Q: The target is a DUF2249 domain-containing protein from Bacteroidota, possibly just one domain of it: MKTPQTLDVTLIEPRLKHPTIFEYFDALVPDESFIIDNDHDPKPLYYELLAERGDIFTWDYLEKGPERFKVSIRKNKVDPNSSASGAPSTDEQKAQLIKEKGVQFRCGN

The starting design is a 68-residue minibinder: PSEELEKLFEEAAKRAYEKYGVPPYGSMSEIFRRFIYEIDEYWAEWTEEDEEFLKEFARLYIEWKKAQ

Computed backbone of the complex, before any changes:
């Protein structure tokens, strides 16, 4: 396995940070990874990548704060059918709940 | 189908505006991206509530994109 590149995202202009990360991700071949190095938890990027590319990557914390967060992002091996494995289609049920409960996001149990 | 999702997304965008100050104007993609950039840039500490809202907003956006 080749040594993954490390991208220090604190050095990137905030408006360009996520576009740059997406360029690195798109350039990955299957099963290849790169590392992002940040001064805070980059969790928002995880959800953006999931939303824009789907569940085709693996997100592993290599270092988890409090001063440095390093995350390995791997493009998963090619599986052309797995893109349909998204969350179940329950949008109508959530729509009803959100309207009635005013965007209640946790029930607790 | 996409009309229901658009209403849900608008409601989530209003909540993002109220809670995080994210302007709720523009396309759905612009609003979601703006939300992500604001949270990531000013994210000092995450609470469970913040993460749950982020998850829900992302799921709505994903479903909206699929319905286009």
């Amino acid at each position: 396995m080749k040594t993954p590149q490390t991208l220090d995202v604190t050095l990137i202009e905030p408006r360009l940070k996520h576009p740059t990360i997406f360029e690195y991700f798109d350039a990955l071949v299957p099963d290849e990874s790169f590392i992002i190095d940040n001064d805070h938890d980059p969790k928002p990027l995880y959800y953006e990548l999931l939303a824009e590319r789907g569940d085709i990557f693996t997100w592993d914390y290599l270092e988890k704060g409090p001063e440095r967060f390093k995350v390995s992002i791997r493009k998963n091996k090619v599986d052309p059918n797995s893109s349909a494995s998204g969350a179940p289609s329950t949008d109508e049920q959530k729509a009803q709940l959100i309207k009635e409960k005013g965007v209640q996001f946790r029930c607790g149990n | 189908p996409s009309e229901e999702l658009e209403k849900l997304f608008e409601e989530a965008a209003k909540r993002a505006y109220e809670k995080y100050g994210v302007p709720p104007y523009g396309s759905m993609s612009e609003i979601f991206r703006r939300f992500i950039y604001e949270i990531d840039e000013y994210w000092a500490e995450w609470t469970e509530e913040d993460e749950e809202f982020l998850k829900e907003f992302a799921r709505l956006y994903i479903e909206w994109k699929k319905a286009q």

Where do they meet?

A: The binder's second and third helices cover the target's helical stretch from K43 to E52, and the second also reaches target K17, H18 and H40. All structures and outcomes here are computed predictions, not measurements.

Q: The first step edits the binder with R15F, L54F and E56D. In helix 3, L54 rests on target P44 and Y47, and E56 grazes I98; R15 has no steady contact. What happens?

A: Predicted affinity falls, so the start remains the current lead. F54 keeps both partners, but the binder shifts and its E41 leaves target P14. The ring may be too bulky.

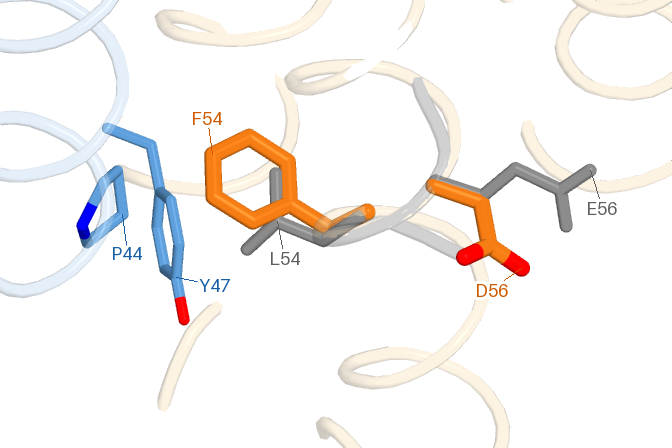
L54F and E56D beside target P44 and Y47, with old side chains gray, new ones orange and target residues blue. The close-ups each come from a single predicted structure, whose polar contacts are dashed; the text counts only contacts that most of the models share.

Q: What about L54I, E56Y and R59F? R59, also in helix 3, only brushes target K94.

A: The ranking holds level, and the current lead stays. Y56 and F59 reach target I98 while I54 loses P44, perhaps an even trade.

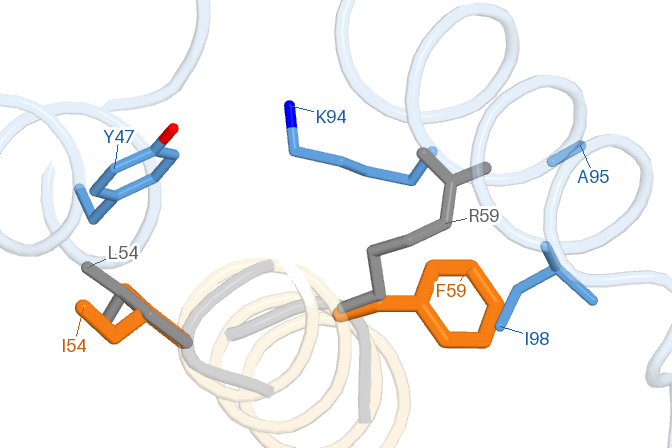
R59F and L54I with target Y47, K94, A95 and I98.

Q: Next are Y37F and W46Y. Y37 in helix 2 touches target H18; loop residue W46 covers target K43 and P44.

A: The pair is predicted to boost binding and becomes the current lead. F37 settles against target P14 and R15, while Y46 has no steady partner and binder D40 loses its hydrogen bond to H18. Shedding the hydroxyl may suit the nonpolar proline, though neither edit is tested alone.

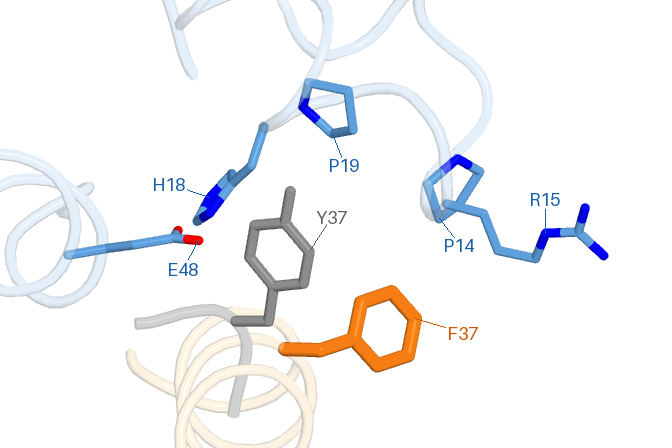
Y37F with target P14, R15, H18, P19 and E48.

Q: And I36V, E51D and A58M? I36 in helix 2 meets target P44 and E48. In helix 3, E51 forms a salt bridge with target K43, and A58 faces Y47.

A: This variant comes out behind in the prediction and is dropped. V36 keeps its partners, D51 adds a hydrogen bond to target Y47, and M58 extends to L50 and A51. Binder I62 loses L50, however, so methionine may merely displace a neighbor.

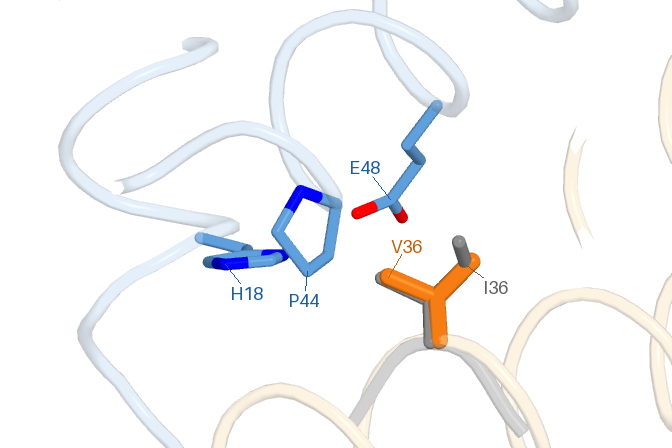
I36V with target H18, P44 and E48.

Q: How do F37V, E52M and A58V fare? F37 lies on target P14 and R15, A58 on Y47, and binder E52 is free.

A: They rank worse and are discarded. V37 loses both partners, probably for lack of reach. V58 keeps target Y47, but binder L54 loses P44 and I62 loses L50.

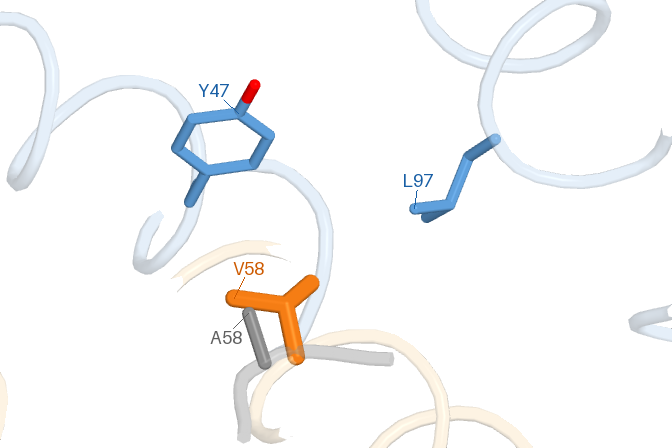
A58V with target Y47 and L97.

Q: Then W43Y and E52A? The binder's loop residue W43 contacts target D41, K43 and P44.

A: Predicted binding is about the same, so neither is kept. Y43 moves to target H40 while binder Y46 picks up P44, possibly compensating for the smaller ring.

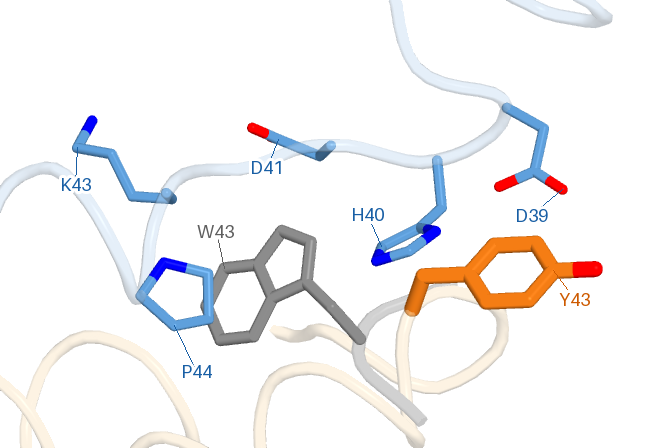
W43Y with target D39, H40, D41, K43 and P44.

Q: What of I39K, L54R and Y61R? I39 in helix 2 and L54 flank target P44. Y61 in helix 3 touches target A51 and hydrogen-bonds to E52.

A: The design is far less likely to bind, by the model, and is rejected. It cannot be placed reliably. Positive charges near a proline and the target's K43 plausibly spoil the nonpolar core.

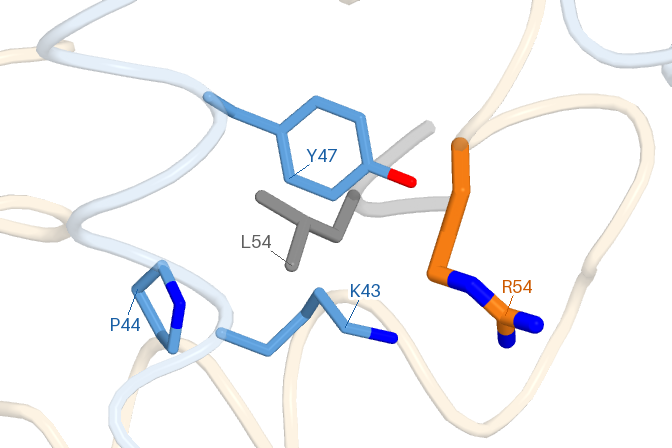
L54R, laid onto the earlier pose, with target K43, P44 and Y47.

Q: Now F32E, E52I and K55D. F32 in helix 2 lies against target E48 and A51, and K55 in helix 3 against Y47.

A: Predicted affinity drops sharply, leaving the current lead in place. No dependable pose emerges. Target E48 may repel E32, and aspartate lacks lysine's long carbon chain for covering Y47.

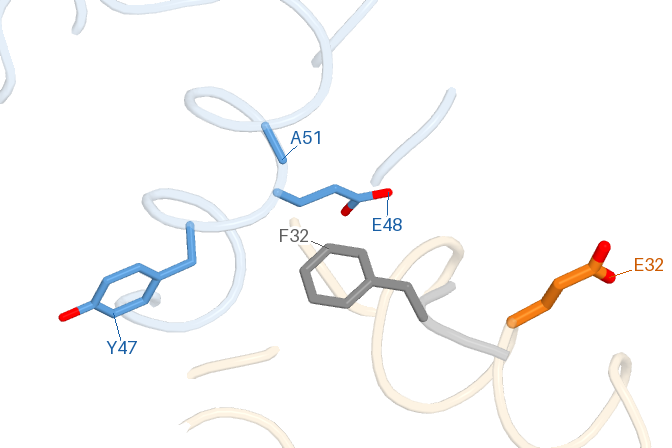
F32E, laid onto the earlier pose, with target Y47, E48 and A51.

Q: And F32A, F37W and E51Q, altering the contacts with target A51, P14 and K43 respectively?

A: These rank far worse and are set aside. The pose is again uncertain. A lost ring, an oversized ring or a neutralized salt bridge could each be responsible.

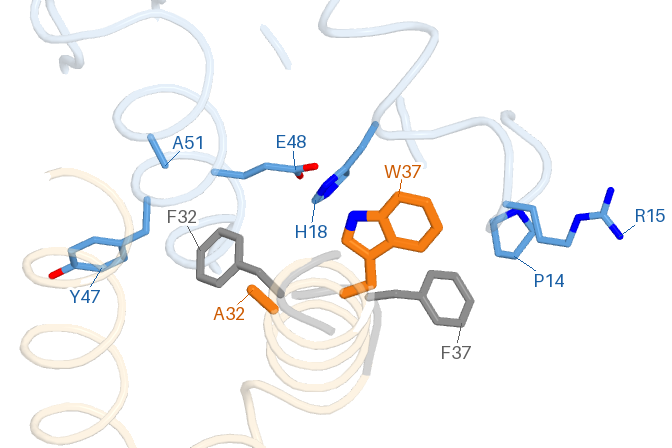
F37W and F32A, laid onto the earlier pose, with target P14, R15, H18, Y47, E48 and A51.

Q: What follows from Y42N, W43Y and E51D? Y42, ending helix 2, has no steady partner; W43 and E51 both meet target K43.

A: The combination comes out ahead in the prediction and is the new current lead. The binder shifts, with Y43 on target H40 and D51 preserving the salt bridge. Both edits appeared earlier without a gain, so Y42N or the combination may matter.

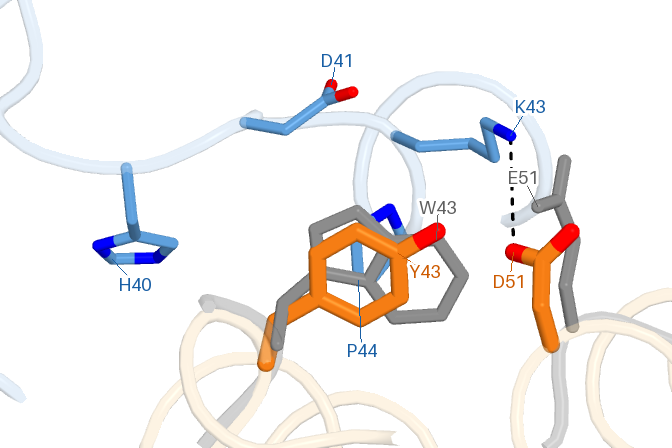
W43Y and E51D with target H40, D41, K43 and P44.

Q: How about A44T and L54W? Loop residue A44 is free, while L54 now touches target K43, P44 and Y47.

A: They are predicted to diminish binding greatly and are not retained. The pose moves, and neither new residue holds a contact. Tryptophan probably cannot fit where leucine sits.

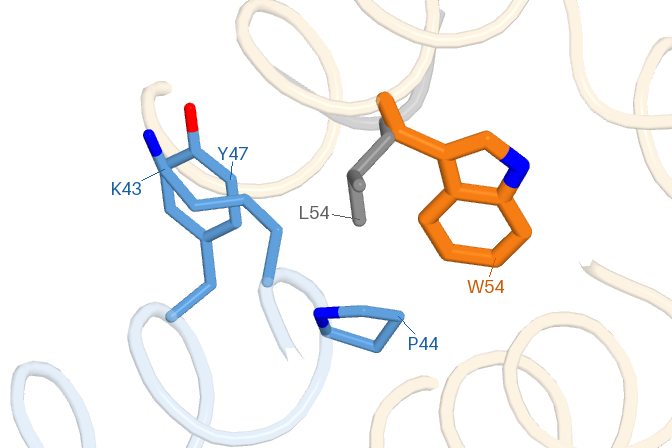
L54W with target K43, P44 and Y47.

Q: Next come I36A, A58G and Y61N, at positions covering target P44, E48, Y47, A51 and E52.

A: Predicted affinity falls steeply, and the current lead stands. A36 loses target P44, G58 loses Y47, and N61 retains only the hydrogen bond to E52. Binder F32 gains contacts, but apparently cannot replace the missing nonpolar surface. Glycine may also loosen the helix.

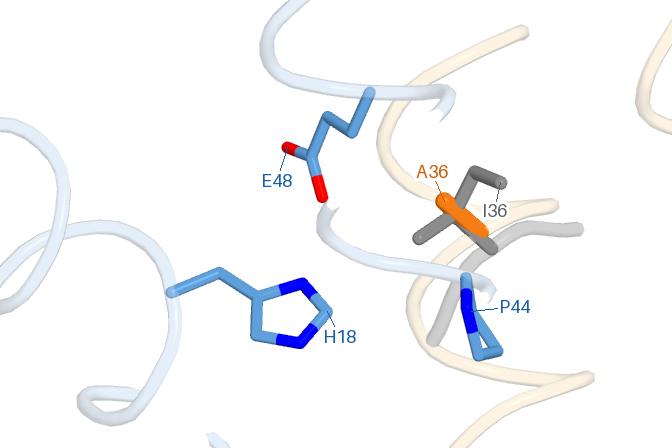
I36A with target H18, P44 and E48.

Q: What about F9M, I39L and E41Q? F9 in helix 1 has no steady target contact; I39 touches target P44, and E41 in helix 2 touches P14.

A: This design is far more likely to bind, by the model, and takes over as the current lead. L39 keeps target P44, Q41 only skims P14, and M9 stays off the interface. Binder F32 gains A51 while L54 loses P44. These modest changes do not explain so large a gain.

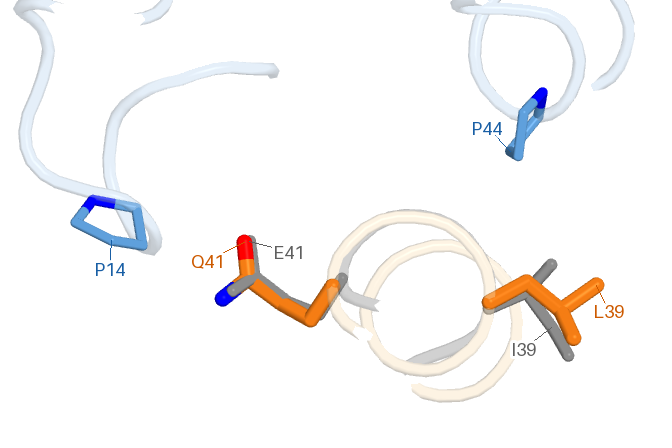
E41Q and I39L with target P14 and P44.

Q: And K14R in helix 1 with P24L in a loop, where neither old residue holds the target?

A: The prediction hardly moves, so both are left out. The new residues also stay clear, despite small contact changes elsewhere.

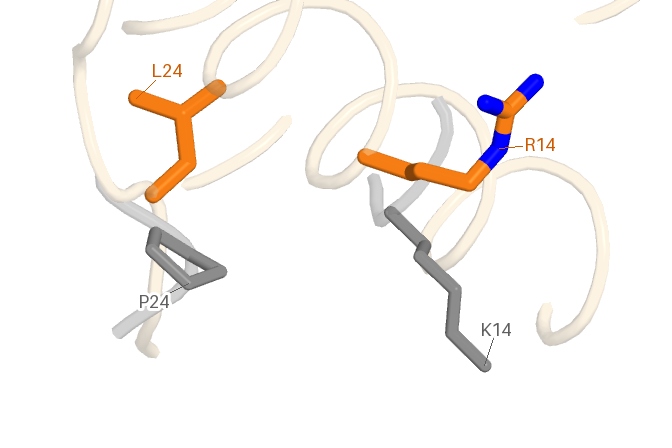
K14R and P24L, with no target residue near enough to draw.

Q: Then I36V, A58M and R59L? I36 still meets target P44 and E48, A58 meets Y47, and R59 is free.

A: The variant ranks about equally and is not adopted. M58 again reaches target L50 and A51 as binder I62 loses L50, while L59 finds target K94 and F105. Since I36V and A58M earlier accompanied a decline, their effect seems to depend on context.

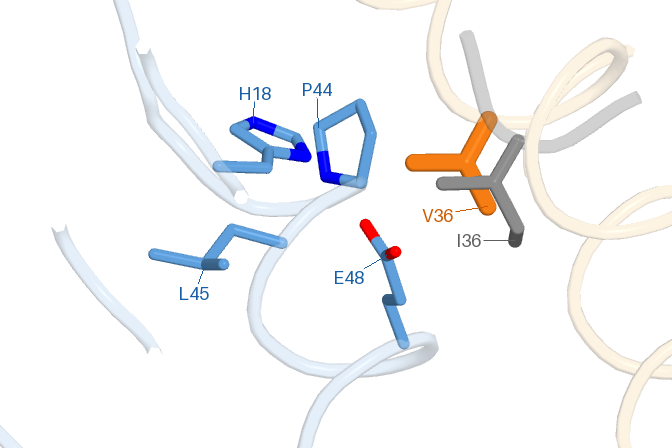
I36V with target H18, P44, L45 and E48.

Q: What of I31L in helix 2, T47S in a loop and A67Q in helix 3, none at a steady contact?

A: Predicted affinity is essentially unchanged, and the current lead remains. These mild substitutions form no lasting contacts either.

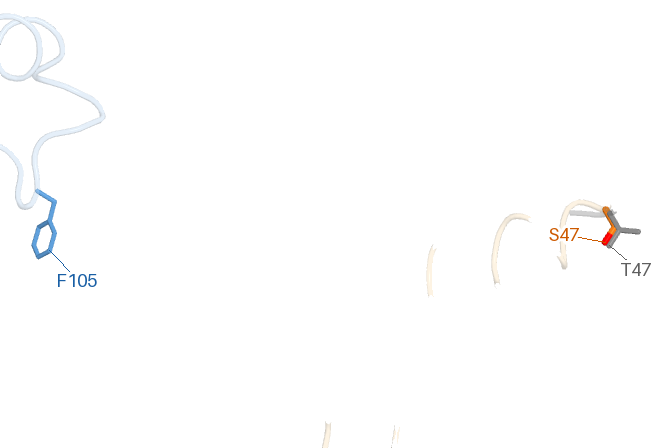
T47S with target F105.

Q: Which design is best overall?

A: The one from step 13, carrying F9M, Y37F, I39L, E41Q, Y42N, W43Y, W46Y and E51D. It ranks far better than the start, with a confidently predicted interface: PSEELEKLMEEAAKRAYEKYGVPPYGSMSEIFRRFIFELDQNYAEYTEEDDEFLKEFARLYIEWKKAQ

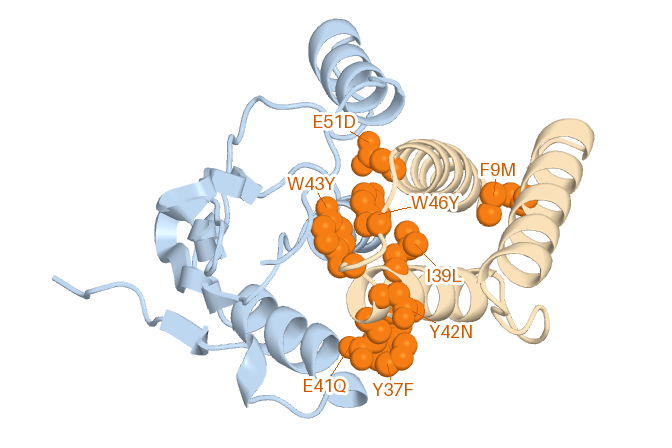
The final complex, target pale blue and binder pale orange, with side chains changed from the start as orange spheres.

Q: What does this target want from a binder?

A: The predictions favor medium nonpolar side chains around target P44 and Y47, supplied by binder I36, L39 and L54, with a small A58. Binder F32, Y61 and I62 cover target A51, F37 meets P14 and R15, and Y43 lies by H40. Charges pair up around this core: binder D40 with target K17, D51 with K43, and K65 with E52.

Because edits came in groups, individual blame is uncertain. Still, the predictions argue against large rings at binder position 54, new charges in the core, and shrinking F32, F37 or Y61, or cutting I36 down to alanine. Extra contacts alone do not reliably raise predicted affinity.